# Shaping a minibinder against ribosomal protein bS16

Target, small ribosomal subunit protein bS16 from Desulfosudis oleivorans: MAVKIRLARCGRKKRPFYRMVVADERYARDGRFIEKVGTYNPLVNPAEVVVAKDRVEHWLGQGAQATRTVKSILKKEGVAVS

Starting minibinder, 76 residues: SEEEERLRSRLEIFQEAFLAFWNGDEEKVERIARNHLAGEMAKSGLSVDTVSDEDFIEFVWYNIFELHKALERLAQ

Here is the predicted structure of the unmutated complex.
Amino acid sequence: MAVKIRLARCGRKKRPFYRMVVADERYARDGRFIEKVGTYNPLVNPAEVVVAKDRVEHWLGQGAQATRTVKSILKKEGVAVS
Amino acid sequence: SEEEERLRSRLEIFQEAFLAFWNGDEEKVERIARNHLAGEMAKSGLSVDTVSDEDFIEFVWYNIFELHKALERLAQ
């Protein structure tokens, strides 16, 4: 499997924000990606999470593999991850 | 409660480590990791002395999210 769903650095200096992206595993984590499917802001309480569930489910059905953090996020948001 | 206060204290430590890492403050990242995170890192098979930036930040992200989840459960 060469496609992953992972977090990628987004935002400006001193204003961190993360994008959940579908990308080829060979791409640099914070570089090119195939599709943005959500966002994650770890610095606010409670955490801010946005997930395009239909897009994530599509890519999971195509065999994309989520990182550990993304799996935890998706499970909490009600997306089936196996 | 004491559990809630403990979880919030841990969350703040991880969030401070994340921000230091984001800002490129390598001295601060190392200080926080050695003083507050080394035990938890070791449980995940990570050493402050050898951890890659990628493994470190993934460790931090994961813990932040898990701590947020735990706090939400306590608050119902």

The site on the target mixes nonpolar side chains, including P16, Y18, Y40, P42 and L43, with polar N45, T69 and S72 and basic R9, R68 and K76. The binder meets it mainly with helices 1 and 3.

All structures and binding effects here are computed, and none has been checked by experiment. Each variant makes one replacement in the binder and is compared with the baseline, the best design so far.

## Helix 3 along the target surface

The first replacement is F65Q, at a helix 3 phenylalanine that lies against target Y40, S72, I73 and K76 and has a backbone hydrogen bond with Y40. The variant ranks far worse. It cannot be placed on the target with confidence, so its contacts are unknown. Polar glutamine is probably a poor substitute for a broad ring on this surface.

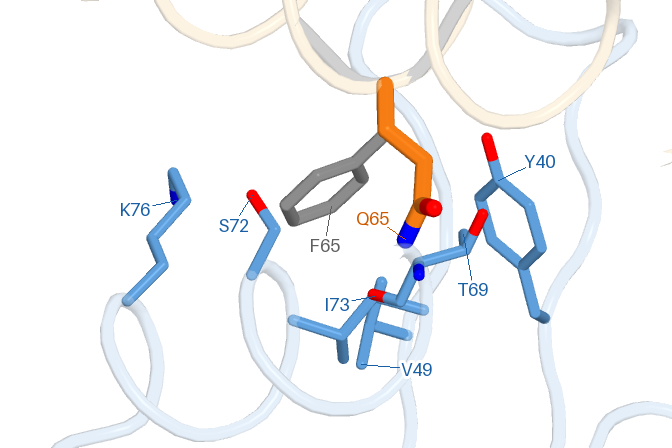
F65Q laid onto the baseline pose, with the old side chain gray, the new one orange, and target residues including Y40, S72 and I73 blue. Dashes in these pictures mark polar contacts in a single prediction; a bond that most other predictions lack is treated as absent in the text.

E54D shortens a helix 3 glutamate that only grazes target R29. The ranking stays about the same, and the baseline stands. Aspartate forms a salt bridge with R29, but binder W22 loses its backbone hydrogen bond with target R9, so gain and loss may cancel.

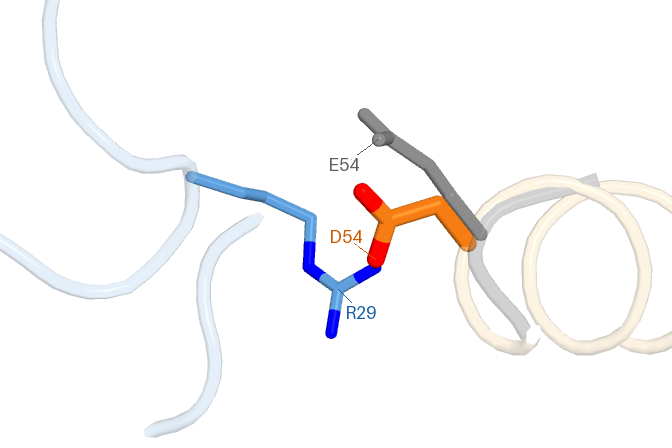
E54D beside target R29.

H68Y replaces a helix 3 histidine that engages a target loop, hydrogen bonding to N45 and the V44 backbone while resting on P46 and A47. This variant ranks worse and has no reliable pose. The longer tyrosine may be unable to reproduce the hydrogen bonds of the compact imidazole ring.

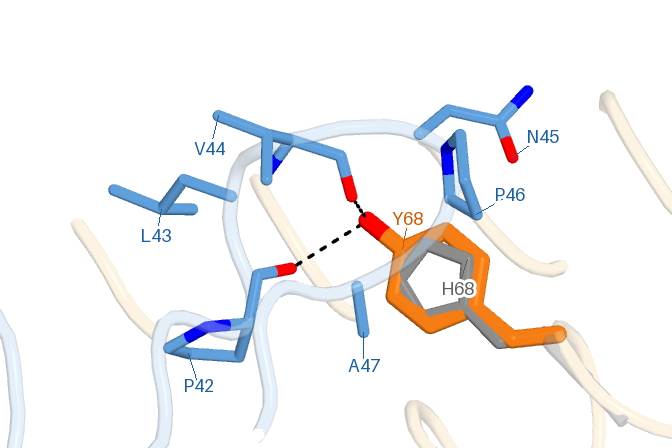
H68Y at the target loop from P42 to A47.

## Around target R9, K76 and R68

On helix 1, W22D exchanges a tryptophan that covers target R9, C10, P16 and Y18 and has a backbone hydrogen bond with R9. The variant ranks better and becomes the baseline. Aspartate still touches R9 and P16, and now makes a salt bridge with R9 and a hydrogen bond to Y18. Binder L19 also reaches target L43, and binder W61 and Y62 engage target T69. Matching the arginine's charge seems to matter more here than bulk.

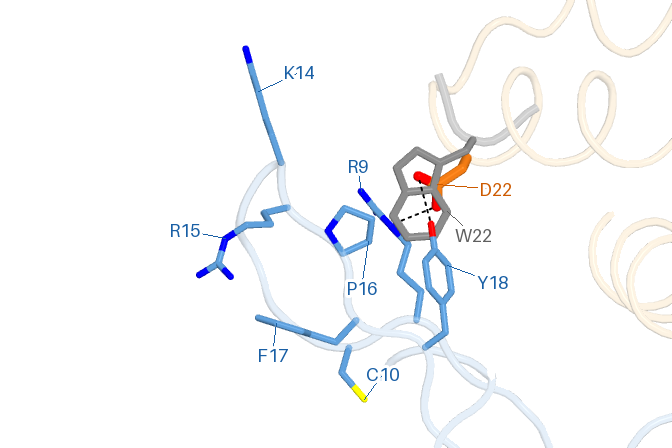
W22D among target R9, C10, P16 and Y18.

E72S changes the helix 3 glutamate that forms a salt bridge with target K76. It ranks worse. Serine finds no lasting partner, and binder H68 loses contact with target P46. A short, neutral side chain presumably lacks both the reach and the charge to hold the lysine.

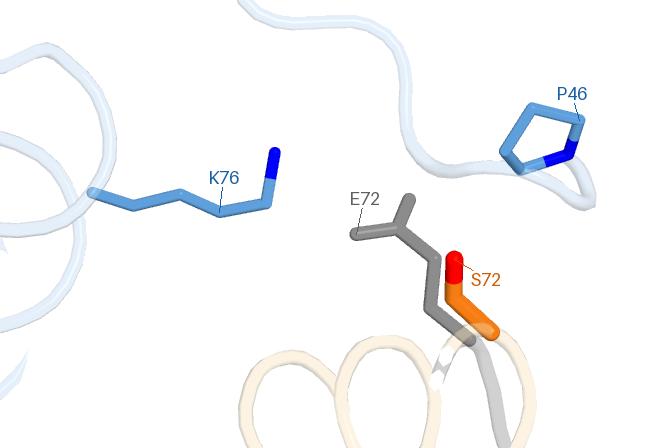
E72S near target P46 and K76.

In helix 2, S44D replaces a serine that is only just in contact with target R68. This ranks better, so D44 joins D22 in the baseline. The new carboxylate forms a salt bridge with R68, apparently turning a marginal contact into a useful one.

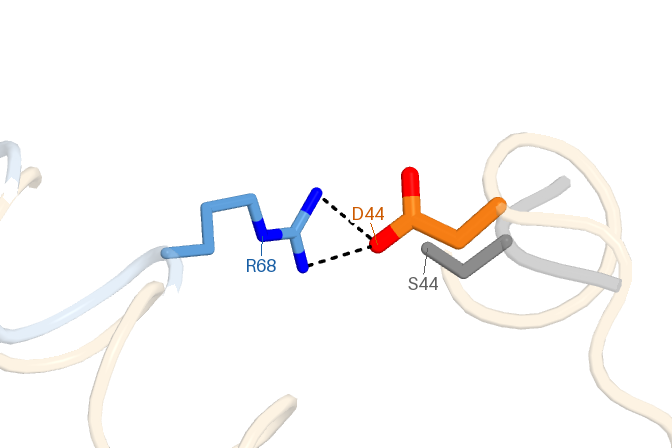
S44D facing target R68.

## Helix 1 and the target loops

F18L alters a helix 1 phenylalanine that, in this baseline, sits against target Y18, P42 and L43. The variant ranks far better and is carried forward. Leucine touches the same residues. Binder L19 gains contact with target P16 and binder E58 a hydrogen bond to the target R68 backbone, although binder D22 loses its packing against target R9 and its hydrogen bond to Y18. The smaller side chain may let the helices settle more comfortably, but the contacts do not fully explain so large a gain.

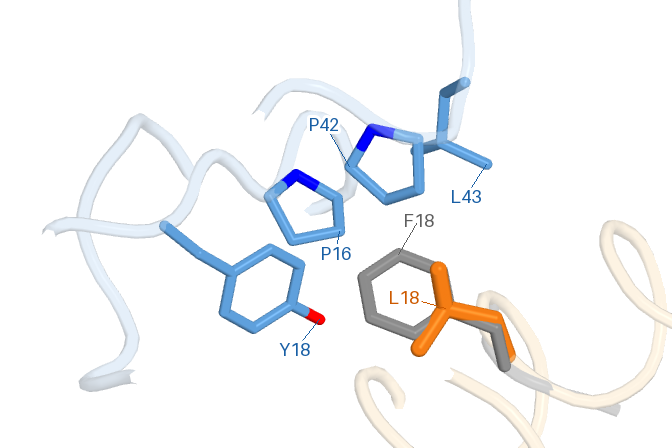
F18L with target P16, Y18, P42 and L43.

One turn away, Q15L replaces a glutamine that lies against target L43 and hydrogen bonds to N45 and the P42 backbone. The result ranks worse. Leucine merely brushes P42 and L43. Some contacts appear elsewhere, but binder L18 and L19 both come away from target L43, and binder E58 loses its bond to target R68. Glutamine's amide probably helps position helix 1 on this loop.

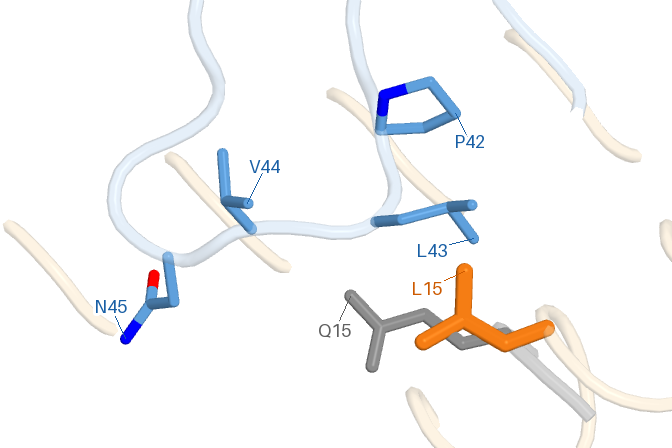
Q15L beside target P42, L43, V44 and N45.

D22I puts a branched hydrocarbon in place of the aspartate that pairs with target R9 and touches P16. It ranks far worse. Isoleucine contacts both residues and has a backbone hydrogen bond with R9, but the salt bridge is gone. Since tryptophan and isoleucine both trail aspartate, negative charge is the likely advantage at this position.

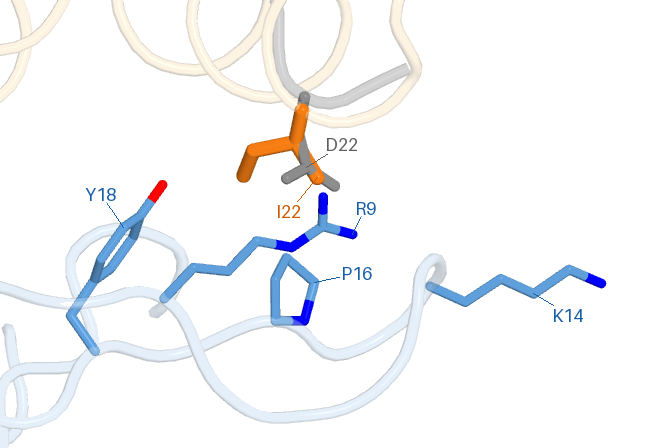
D22I among target R9, K14, P16 and Y18.

## Helix 3 against the target's helix and strands

E58P replaces a glutamate that hydrogen bonds to the backbone of target R68 and T69 and to the T69 side chain. The variant ranks far worse, with no dependable pose. Proline cannot supply those side-chain bonds and also tends to disrupt helices; either effect could contribute.

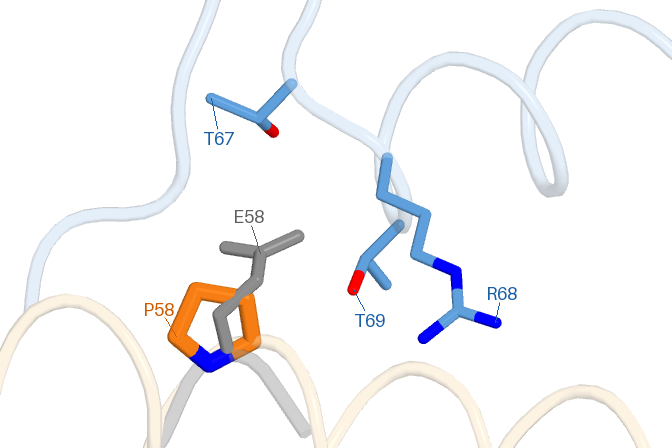
E58P laid onto the baseline pose near target T67, R68 and T69.

E66A trims a glutamate that hydrogen bonds to target S72. The ranking is essentially unchanged, and the baseline keeps E66. Alanine makes no persistent contact, and binder Y62 stops packing against target T69. The lost hydrogen bond seems dispensable, perhaps because binder K69 also bonds to S72.

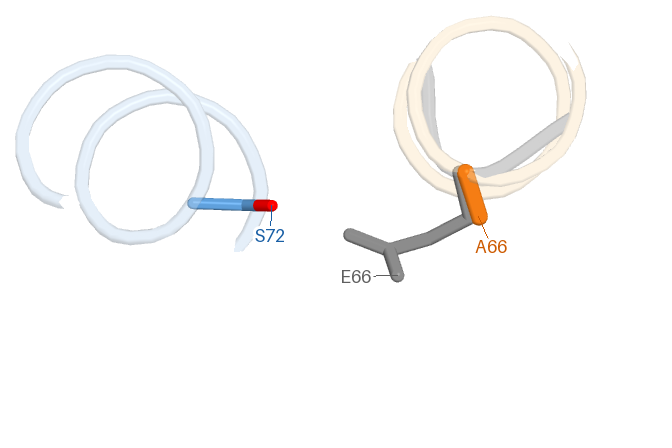
E66A next to target S72.

W61M acts on a tryptophan that spans target L7, Y18 and T69 and has a backbone hydrogen bond with Y40. This variant ranks worse. Methionine lies against Y18, Y40 and P42, leaving L7 and T69, while binder Y62 loses contact with target S72. A thin, flexible chain probably fills this space less well than the indole ring.

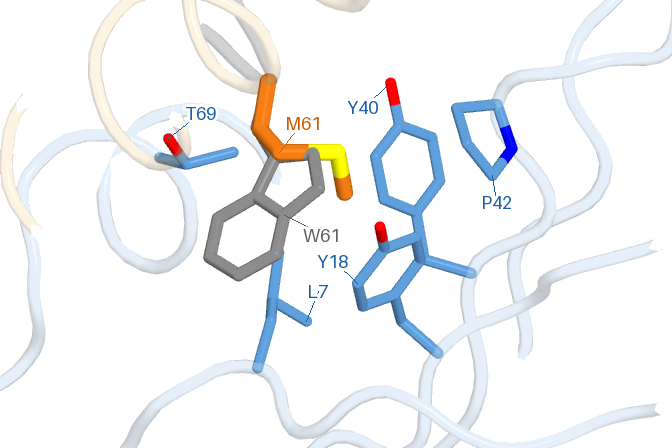
W61M among target L7, Y18, Y40, P42 and T69.

F65Y adds a hydroxyl to the ring that rests on target Y40, S72, I73 and K76. It ranks about level with the baseline, which retains F65. Tyrosine preserves all these contacts, along with the backbone hydrogen bond with Y40. Taken with F65Q, this suggests that the ring is what matters and the hydroxyl is simply tolerated.

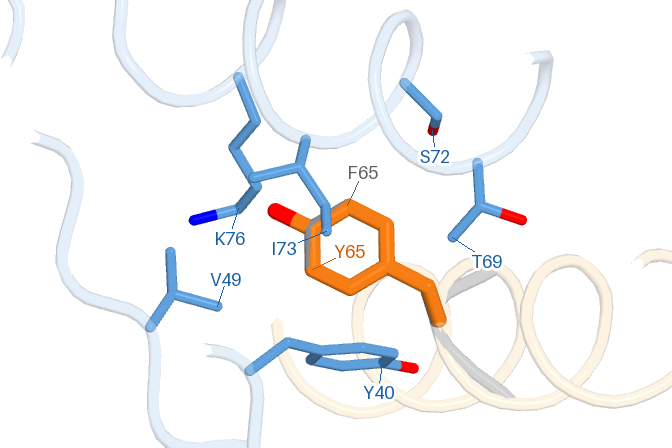
F65Y with target Y40, S72, I73 and K76.

## Near target N45 and S72

Q15A returns to the helix 1 glutamine that bonds to target N45 and the P42 backbone and touches L43. The variant ranks worse. Alanine hardly reaches L43, and binder H68 loses packing against target P42 and P46, despite gaining a hydrogen bond to the P42 backbone. Both a small and a larger nonpolar residue fall short here, which points to the amide's hydrogen bonds as the useful feature.

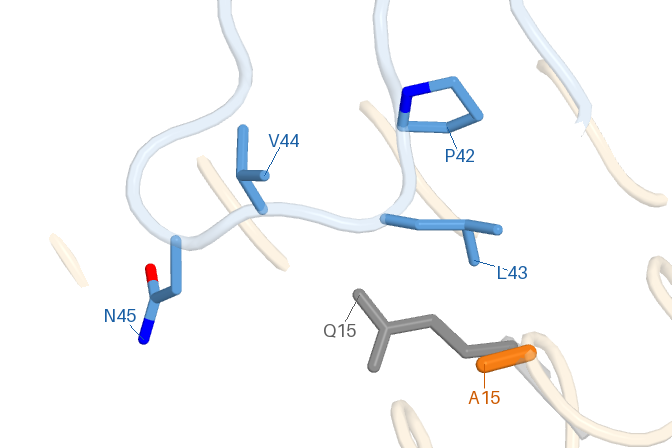
Q15A beside target P42, L43, V44 and N45.

On helix 3, K69R swaps a lysine that hydrogen bonds to target S72 and lies along K76. There is little change in rank, and K69 stays. Arginine keeps the K76 contact without the S72 bond, while binder E58 gains packing against target R68. As with E66A, an individual hydrogen bond to this serine appears to count for little.

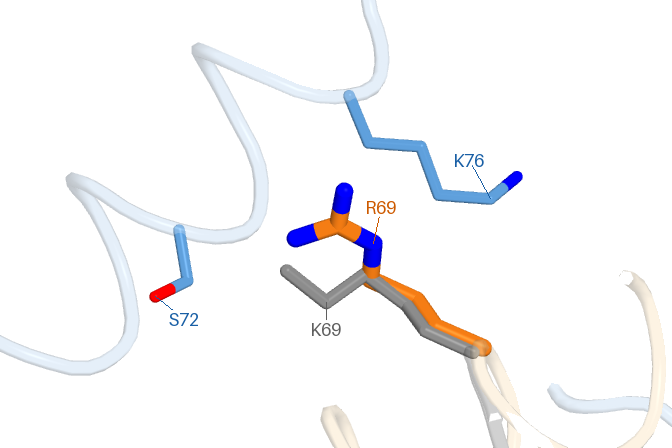
K69R near target S72 and K76.

L11S changes a helix 1 leucine that has only a glancing contact with target N45. The variant ranks far worse. Serine has no stable contact with the target. Although binder W61 gains packing against target Y40, binder Q15 loses its bond to the target P42 backbone, and binder L18 and H68 part from target L43 and P46, respectively. Leucine may support the binder's own helical structure, thereby holding other residues against the loop. Its direct contact does not explain the size of the drop.

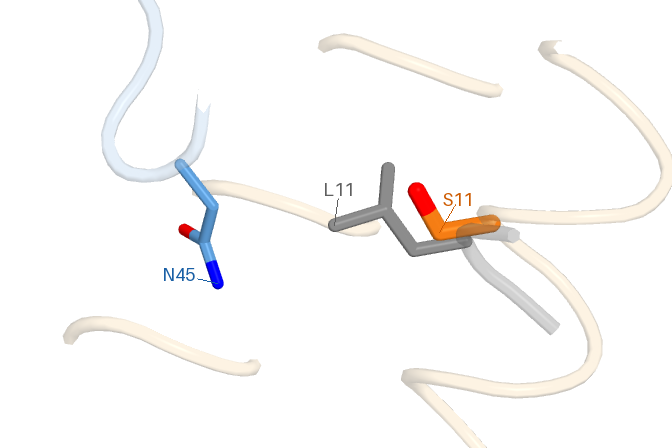
L11S near target N45.

## Helix 3 opposite target T69 and K76

E58Y puts an aromatic ring in place of the glutamate bonded to target T69 and the backbone of R68 and T69. It ranks far worse, and its placement on the target is uncertain. Tyrosine fits in a helix much more readily than proline, so loss of the carboxylate is the simplest explanation for both results. Acidic groups generally suit the exposed backbone amides at the start of a helix, which is where target R68 and T69 sit.

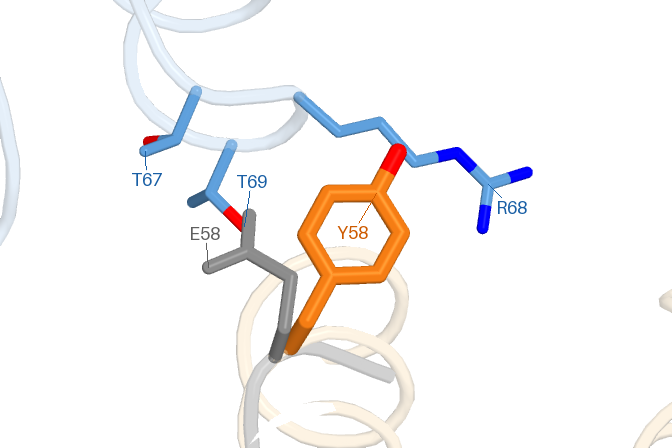
E58Y with target T67, R68 and T69.

E72M substitutes a neutral side chain of similar length for the glutamate paired with target K76. This ranks worse. Methionine reaches the lysine and rests against it, but cannot form a salt bridge. Together with E72S, this suggests that reach is not enough and the position needs the charge.

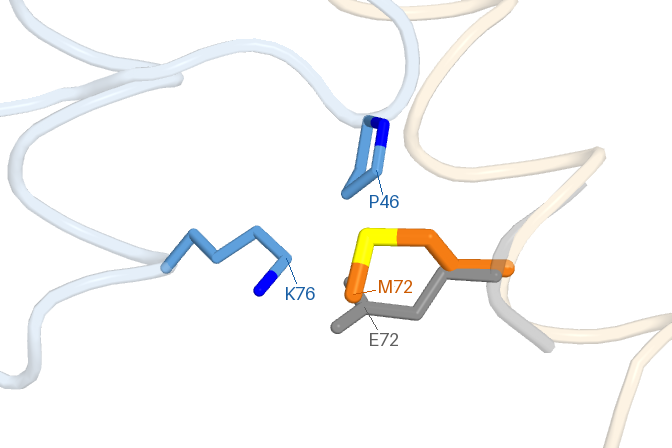
E72M near target P46 and K76.

## The whole interface

The best design carries W22D, S44D and F18L. It ranks far better than the starting design, and its interface is predicted with confidence.

Final sequence: SEEEERLRSRLEIFQEALLAFDNGDEEKVERIARNHLAGEMAKDGLSVDTVSDEDFIEFVWYNIFELHKALERLAQ

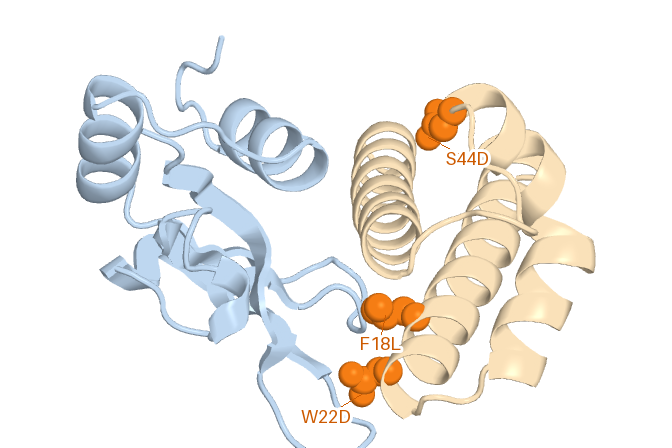
The final complex, with the target pale blue, the binder pale orange, and the side chains changed by F18L, W22D and S44D as orange spheres.

The predictions favor a fitted nonpolar center supported by well-placed acids. In the binder, that center is tryptophan at 61, phenylalanine or tyrosine at 65, and leucine in preference to phenylalanine at 18. Leucine is also favored over serine at 11, probably for indirect support. Binder D22, D44 and E72 match target R9, R68 and K76, respectively, although a further salt bridge to target R29 brings no clear benefit.

The predictions also favor polar side chains that bond to the target's backbone: binder E58 at target R68 and T69, and binder Q15 and H68 along the target loop from P42 to A47. Binder positions 54, 66 and 69 tolerate the replacements tried. For predicted binding, the changes to avoid are removing the charge at 22, 58 or 72, giving up the ring at 61 or 65, making 15 nonpolar, and placing tyrosine at 68 or serine at 11.